# Antibody Fv variants against a Vibrio vulnificus phosphatase

Target phosphatase sequence, possibly one domain of the protein: MNILFVCSRNKLRSPTGEAVFANSSDMEVRSAGISNDAQVPVSVEDVEWADVIFVMEQSQKSKLIKKFRGQINRQRIICLGIPDIYKYMDPELVEIFKRKVPQYL

Starting antibody Fv: VH: QVQLVQSGAEVKKPGSSVKVSCKASGGSFKIHKFSWVRQAPGQGLEWMGGINKLFSEENYAQKFQGRVTITADESSAYMELSSLRSEDTAVYYCATTDPGENILGFAYWGQGTLVTVSS VL: DIQMTQSPSTLSASVGDRVTITCRASQNIDEDLAWYQQKPGKAPNLLIYKASNLHTGVPSRFSGSGSGTEFTLTISSLQPDDLATYYCQQYYVGYTFGQGTKVEVK

Computed backbone of the complex, before any changes:
């Protein structure tokens, strides 16, 4: 199962999600940012590779769908509702990922 | 679509253990999660615990911690309850969600397994 | 564990009545709440998930609402087939069921 975590700039929330699930044996994980100035911008290859795409906010879901309409077909795109208030690997953020992500898998 | 079929009814003595099985079949997706829910006669539903194979993660309700063990293989889950008492007499259900349809409640239930503990 | 408290425990109503069942969580559970219907001798059936999403095949007279700690299940016009016990369940952290609400005919 291929999982892509997406936030705006790929500095805080989406890299935390990738790190939390990096060593899951039945999953491959990546992270990226929807913003053009993101650390790792979302690519066409990332979207085509993914089975499930987790975004942090509803606006990111809308941007992702608009930008990649031609490549989105069977991917599930899920908004976790995680606000931009956490540092990378914040213990609270880690616990939010551990609680929310398994619900959708 | 998805079907959960449980092992048959059991009669046990106090102090013994019981292991109930739940086999998943059908559906267009692989089932990774199983939960166990019990219902004593005339009583409500009580979640005991569950397993998510995708994360190698088991969770147990505090009431059952230390007495229940939940395991799974490719298509089946197992619940073992030890140190049985008469108040463990109940119908035991397995249940699962439907993540492919983003249904996070228990969309699929087994038929139930009656476990009777009599002295 | 998160505690779930349903009210009332038993409800008597006539066919055609509007029925409301409430469920209170001991802490915030966002919208991570499901409702089930159970008839005697049978496994529960999922009615509603994510507080307000109607499960496939469930009649439109059923609806759910709420978020945080307070939730309701509403049957807009009670039918004979709706006589059952109803359970709420949180899935925010682990799973916890309410104690149930038995709906009976007057």
């Amino acid at each position: 199962m291929n999982i892509l975590f997406v936030c705006s700039r790929n500095k805080l929330r989406s890299p935390t999600g990738e790190a939390v699930f990096a060593n899951s044996s039945d999953m491959e994980v990546r992270s990226a940012g929807i913003s053009n100035d993101a650390q790792v911008p979302v690519s066409v290859e990332d979207v085509e590779w993914a089975d499930v795409i987790f975004v942090m906010e509803q606006s990111q879901k809308s941007k992702l769908i608009k930008k990649f309409r031609g490549q989105i077909n069977r991917q599930r795109i899920i908004c976790l509702g995680i606000p931009d208030i956490y540092k990378y690997m914040d213990p609270e953020l880690v616990e939010i990922f551990k609680r929310k992500v398994p619900q959708y898998l | 679509q998805v079907q959960l079929v449980q092992s048959g009814a059991e009669v046990k003595k106090p102090g013994s253990s019981v292991k109930v099985s739940c086999k998943a079949s059908g559906g267009s997706f692989k089932i990774h999660k199983f939960s166990w829910v019990r219902q004593a006669p005339g009583q409500g539903l009580e979640w005991m615990g569950g397993i998510n194979k995708l994360f190698s993660e088991e969770n147990y309700a505090q009431k059952f911690q230390g007495r229940v063990t939940i395991t799974a293989d490719e298509s089946s889950a197992y619940m073992e309850l030890s140190s049985l008492r008469s108040e463990d007499t109940a119908v035991y259900y397995c249940a699962t969600t439907d993540p492919g349809e983003n249904i996070l409640g228990f969309a699929y239930w087994g038929q139930g397994t009656l476990v009777t503990v009599s002295s | 564990d998160i505690q779930m408290t349903q009210s009332p425990s038993t409800l008597s109503a006539s066919v055609g009545d509007r029925v409301t069942i409430t469920c209170r969580a001991s802490q915030n559970i966002d919208e991570d709440l499901a409702w089930y219907q159970q008839k005697p001798g049978k496994a529960p059936n999922l009615l509603i998930y994510k507080a307000s999403n109607l499960h496939t095949g469930v009649p439109s007279r059923f609806s759910g609402s709420g978020s945080g700690t307070e939730f309701t299940l509403t049957i807009s016009s009670l039918q004979p087939d709706d006589l059952a016990t109803y359970y709420c369940q949180q899935y925010y952290v682990g799973y916890t069921f309410g104690q149930g609400t038995k709906v009976e005919v007057k």

The site centres on the target's C-terminal stretch, with helical R99, P102, Q103 and Y104 followed by L105. Around it lie helical F21, strand residues M1, M27 and R76 to I78, and loop residues S25 and D26.

Binder residues are marked HC (heavy chain) or LC (light chain) and numbered sequentially along each chain. All structures and outcomes are computed, with no assay behind them. Each variant is built on and compared with the reference, the best design so far.

## LC D32E and LC Y91N

LC D32, in CDR-L1, grazes target R99, while LC Y91, in CDR-L3, hydrogen-bonds to target Q103 through a backbone contact. The double variant is predicted to bind about as tightly as the reference, which stays in place.

LC E32 forms a salt bridge with target R99, LC N91 keeps the hydrogen bond, and HC N102 settles against target I78. These contacts bring no net gain, though the two swaps could mask each other.

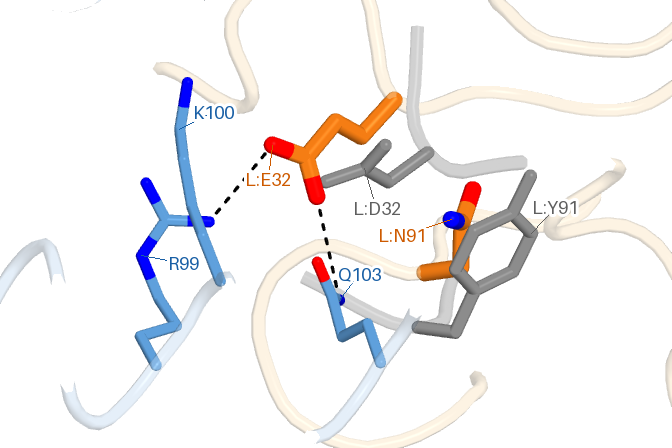
LC D32E and Y91N near target R99, K100 and Q103, with old side chains gray, new ones orange and target residues blue. Each close-up shows one of several predicted models, with close polar atoms joined by dashes; only those that persist from model to model count as bonds in the text.

## HC L54Y

HC L54, in CDR-H2, rests against target M1 and L105. The predicted verdict on tyrosine here is a loss.

The ring reaches target M1, D26 and M27 and makes a backbone hydrogen bond with D26, but it leaves L105. The added contacts apparently cannot replace leucine's fit between two hydrophobic residues.

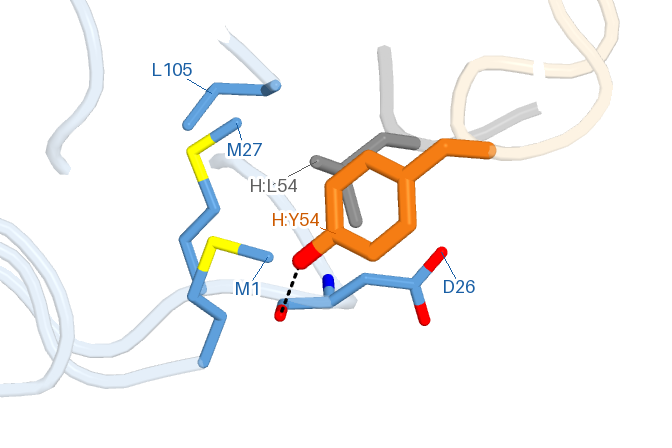
HC L54Y with target M1, D26, M27 and L105.

## HC L54K

Lysine replaces the same leucine beside target M1 and L105. Adding this swap is expected to make binding weaker.

HC K54 keeps L105 but loses M1, and HC F55 comes off target F21, although HC N102 gains target I78. A flexible, charged side chain probably suits this nonpolar patch poorly.

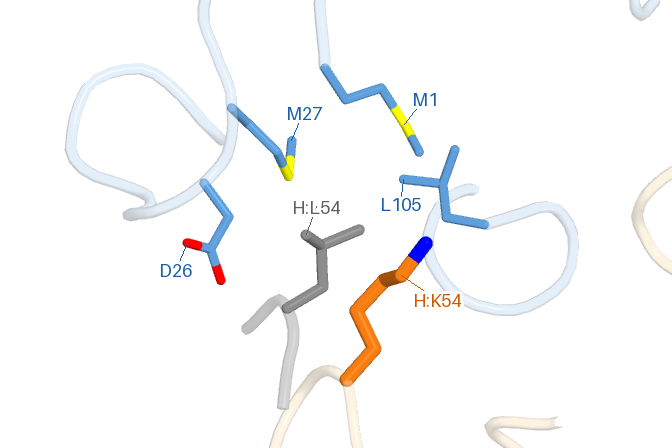
HC L54K with target M1, D26, M27 and L105.

## HC L54S

Small, polar serine takes over from the leucine that touches target M1 and L105. Predicted binding goes down.

HC S54 only brushes target D26 and L105, and is likely too short to cover the surface that leucine buries.

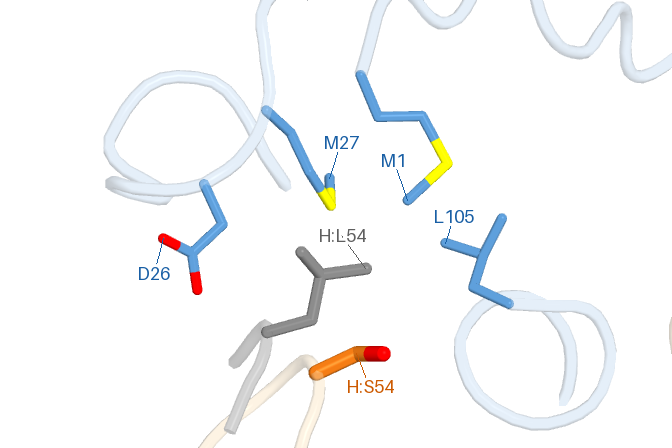
HC L54S with target M1, D26, M27 and L105.

## HC G100N

HC G100, in CDR-H3, makes faint contact with target R76. Per the model, asparagine probably leaves affinity about unchanged, and the swap is not kept.

The contact stays just as faint, so there seems to be room for this side chain but little for it to do.

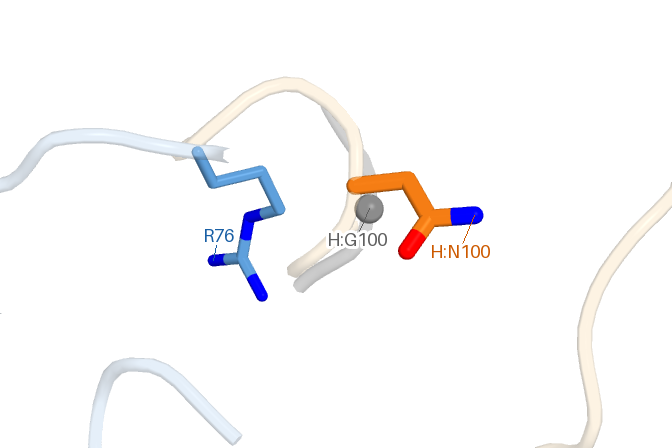
HC G100N beside target R76.

## LC Y92P

LC Y92, in CDR-L3, lies against target R99. In summary, proline is a predicted setback.

The variant has no reliable pose, so its contacts cannot be read. Proline removes the aromatic ring and restricts the backbone, and either could unsettle the loop.

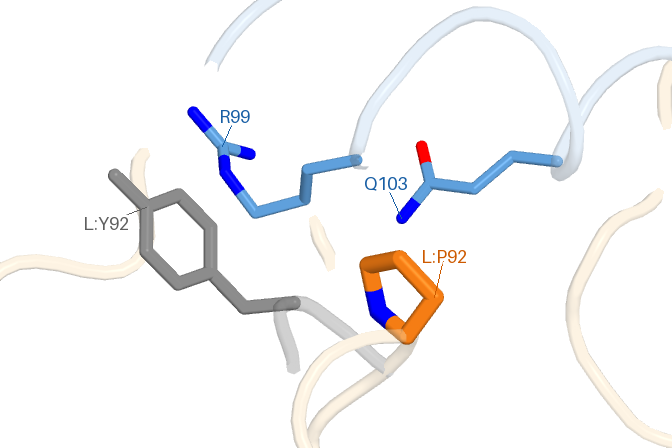
LC Y92P laid onto the earlier design's pose, with target R99 and Q103.

## HC T97I

HC T97, at the base of CDR-H3, has no stable contact with the target. In the prediction, the isoleucine variant binds more tightly, and it becomes the reference.

HC I97 only skims target Q103 and Y104. Elsewhere, HC N102 packs against target I78 and LC Y92 gains a backbone hydrogen bond with target Q103. Isoleucine keeps threonine's branching but drops its hydroxyl, and may help indirectly by seating the loops.

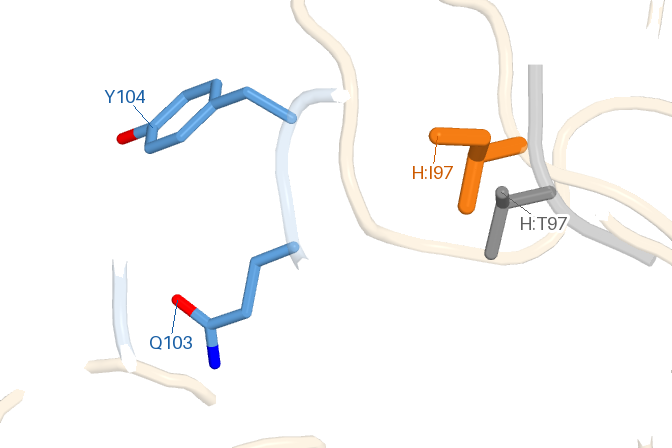
HC T97I near target Q103 and Y104.

## HC K33Y

HC K33, in CDR-H1, hydrogen-bonds to the backbone of target Q103 and leans on L105. The computed verdict on tyrosine is a large loss.

No dependable pose emerges. A rigid ring may be too bulky to approach the target's backbone as lysine does.

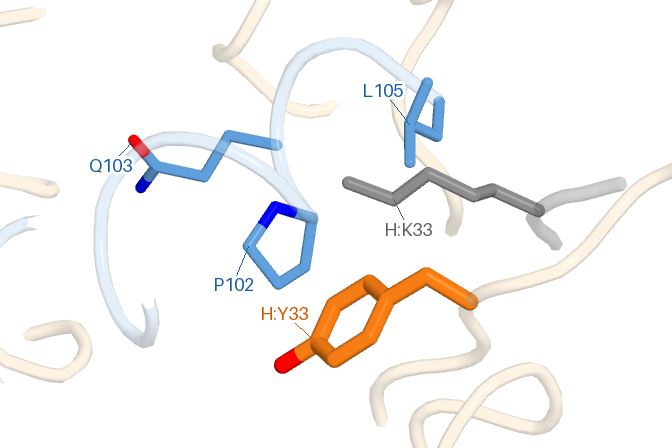
HC K33Y with target P102, Q103 and L105.

## LC D32Y

In the current reference, LC D32 forms a salt bridge with target R99. Putting tyrosine here is predicted to make binding much weaker.

The pose is too uncertain to interpret. Lost charge, added bulk or both may be responsible, which fits the earlier tolerance of glutamate alongside LC Y91N.

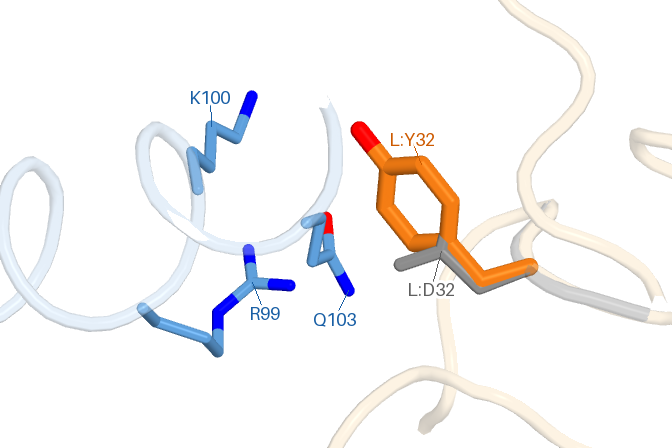
LC D32Y laid onto the earlier design's pose, with target R99, K100 and Q103.

## HC L104G

HC L104, in CDR-H3, sits against target Q103 and Y104. With glycine, modelled binding goes down.

Only a trace of that packing survives, and the interface shifts. HC K33 moves its hydrogen bond from target Q103 to P102, and HC F29 and N102 lose their contacts with target R76. HC I97 reaches target L105 and HC E101 makes a backbone hydrogen bond with R76, but these evidently fall short. Leucine probably both covers the helix and steadies its own loop.

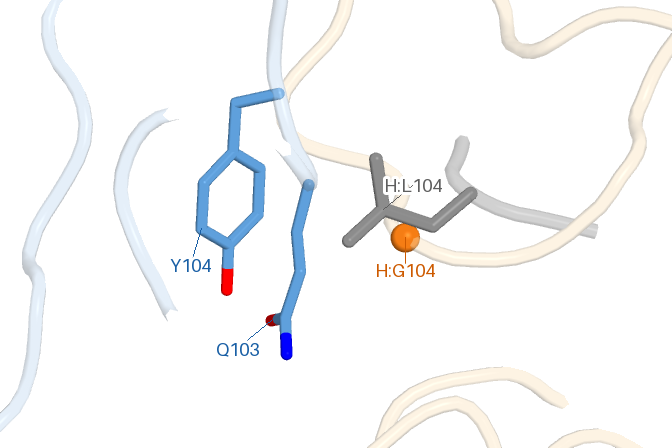
HC L104G with target Q103 and Y104.

## HC S56Y

HC S56, in CDR-H2, makes no lasting target contact. Per the model, tyrosine probably does not alter affinity, and the reference stands.

HC Y56 hydrogen-bonds to target D26. At the edge of the site, such a bond may merely replace one with water.

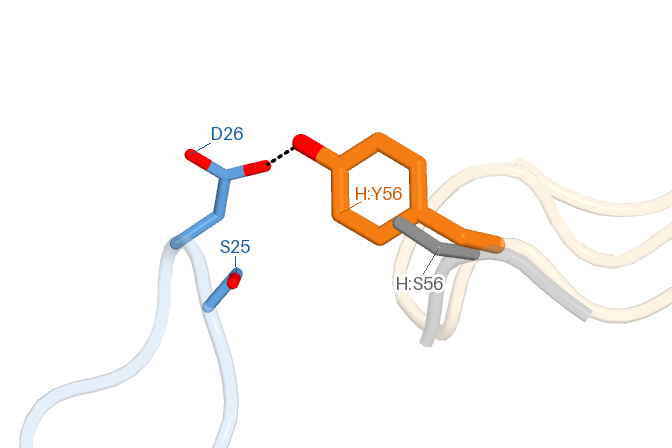
HC S56Y near target S25 and D26.

## HC F29E and HC L54Q

HC F29, in CDR-H1, packs against target R76, and HC L54 now touches target M1, M27 and L105. Together, the swaps amount to a predicted setback.

HC E29 finds no steady partner despite its charge, and HC Q54 retains only M1. HC F55 trades target F21 and P102 for D26, and HC K33 slips off target L105. New hydrogen bonds run from HC K33 and N52 to the backbone of target P102 and L105, respectively. Neither swap is isolated, but the loss of nonpolar packing echoes the other HC L54 variants.

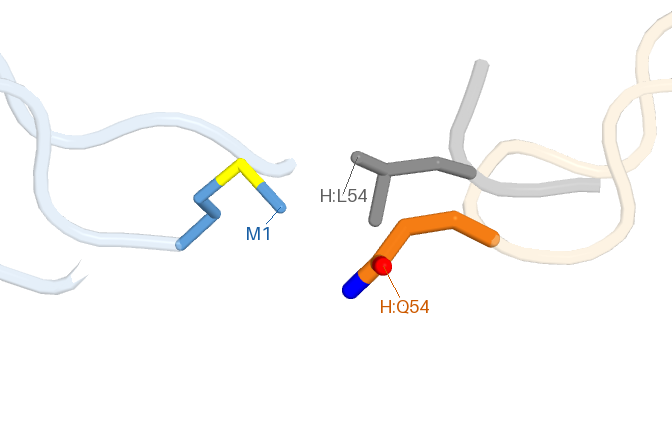
HC L54Q beside target M1, with the old binder laid onto the new pose.

## HC K33Q

Glutamine replaces the lysine that bonds to the backbone of target Q103 and touches L105. This variant is expected to bind more tightly, and it takes over as the reference.

HC Q33 keeps the hydrogen bond, while its packing on L105 and that of HC L54 on target M27 drop away. The contacts do not explain the gain. Possibly a neutral amide is cheaper to bury than lysine's charge, while staying slimmer than tyrosine.

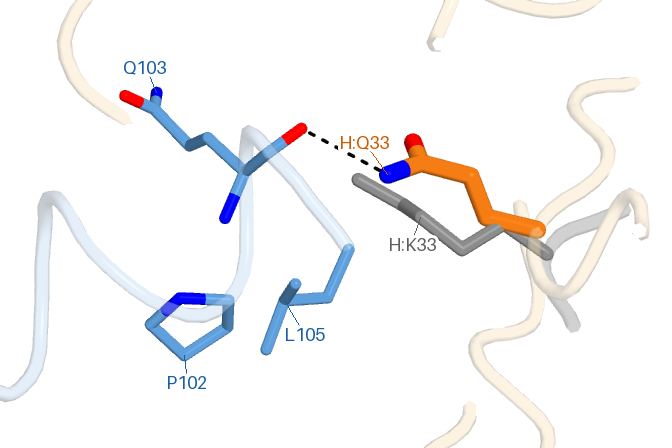
HC K33Q with target P102, Q103 and L105.

## HC P99Q and LC V93T

HC P99, in CDR-H3, hydrogen-bonds through its backbone to target R76, and LC V93, in CDR-L3, grazes target R99. The predicted verdict is a gain, and both swaps enter the reference.

HC Q99 preserves the backbone bond, LC T93 has no steady contact, and HC Q33 adds a hydrogen bond to the backbone of target P102. Removing proline might let CDR-H3 settle better, but neither swap can be credited separately.

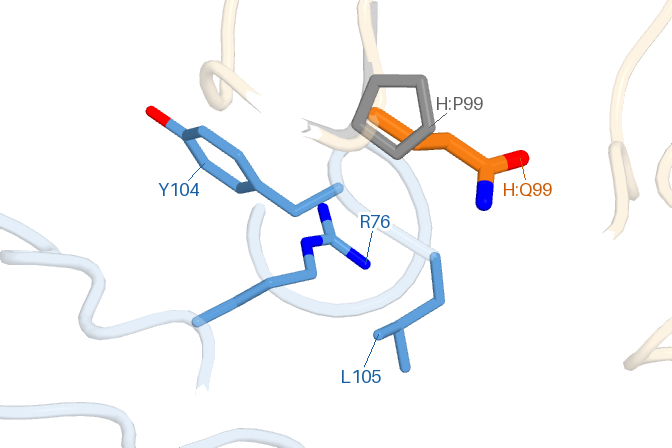
HC P99Q with target R76, Y104 and L105.

## HC F29Y and LC G94L

HC F29 rests on target R76, while LC G94, in CDR-L3, has no regular partner. Adding both swaps leaves predicted binding about the same, so neither is kept.

Neither new residue holds a target contact. The packing on R76 may therefore be dispensable, unless the LC swap offsets its loss.

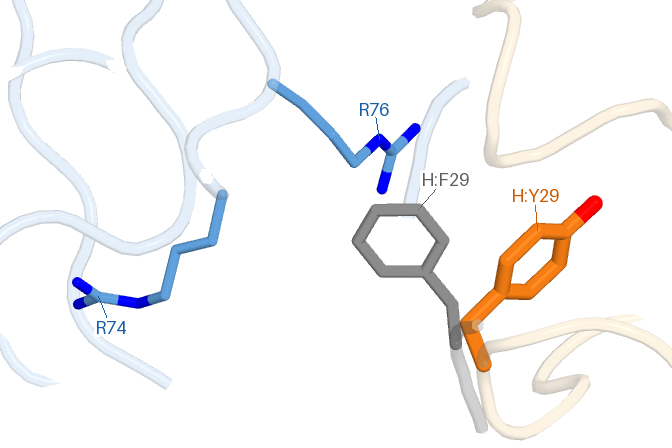
HC F29Y near target R74 and R76.

## The resulting design

The best design carries HC K33Q, T97I and P99Q with LC V93T. It has a confidently modelled interface and is predicted to bind far better than the start.

Final sequence: VH: QVQLVQSGAEVKKPGSSVKVSCKASGGSFKIHQFSWVRQAPGQGLEWMGGINKLFSEENYAQKFQGRVTITADESSAYMELSSLRSEDTAVYYCATIDQGENILGFAYWGQGTLVTVSS VL: DIQMTQSPSTLSASVGDRVTITCRASQNIDEDLAWYQQKPGKAPNLLIYKASNLHTGVPSRFSGSGSGTEFTLTISSLQPDDLATYYCQQYYTGYTFGQGTKVEVK

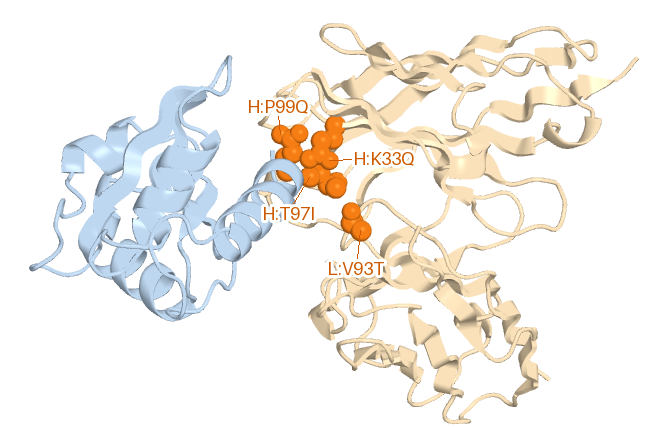
The final complex, with the target pale blue, the binder pale orange and side chains that differ from the start as orange spheres.

## What this target wants

The predictions favor nonpolar cover around the target's C-terminus: HC L54 on target M1 and L105, HC F55 on F21, M27, P102 and L105, and HC L104 on Q103 and Y104. Isoleucine is preferred to threonine at HC 97, probably as support.

The backbone of target P102, Q103 and L105 takes hydrogen bonds from the amides of HC Q33 and N52, with glutamine the best residue tried at HC 33. Target R99 favors an acid at LC 32 and tyrosine at LC 92, while target R76 is held by HC N102 and the backbone of HC Q99.

The predictions argue against tyrosine at HC 33 or LC 32, proline at LC 92, glycine at HC 104, and polar, charged or tyrosine replacements for HC L54. An added hydrogen bond at the rim, as with target D26, brings no predicted benefit by itself.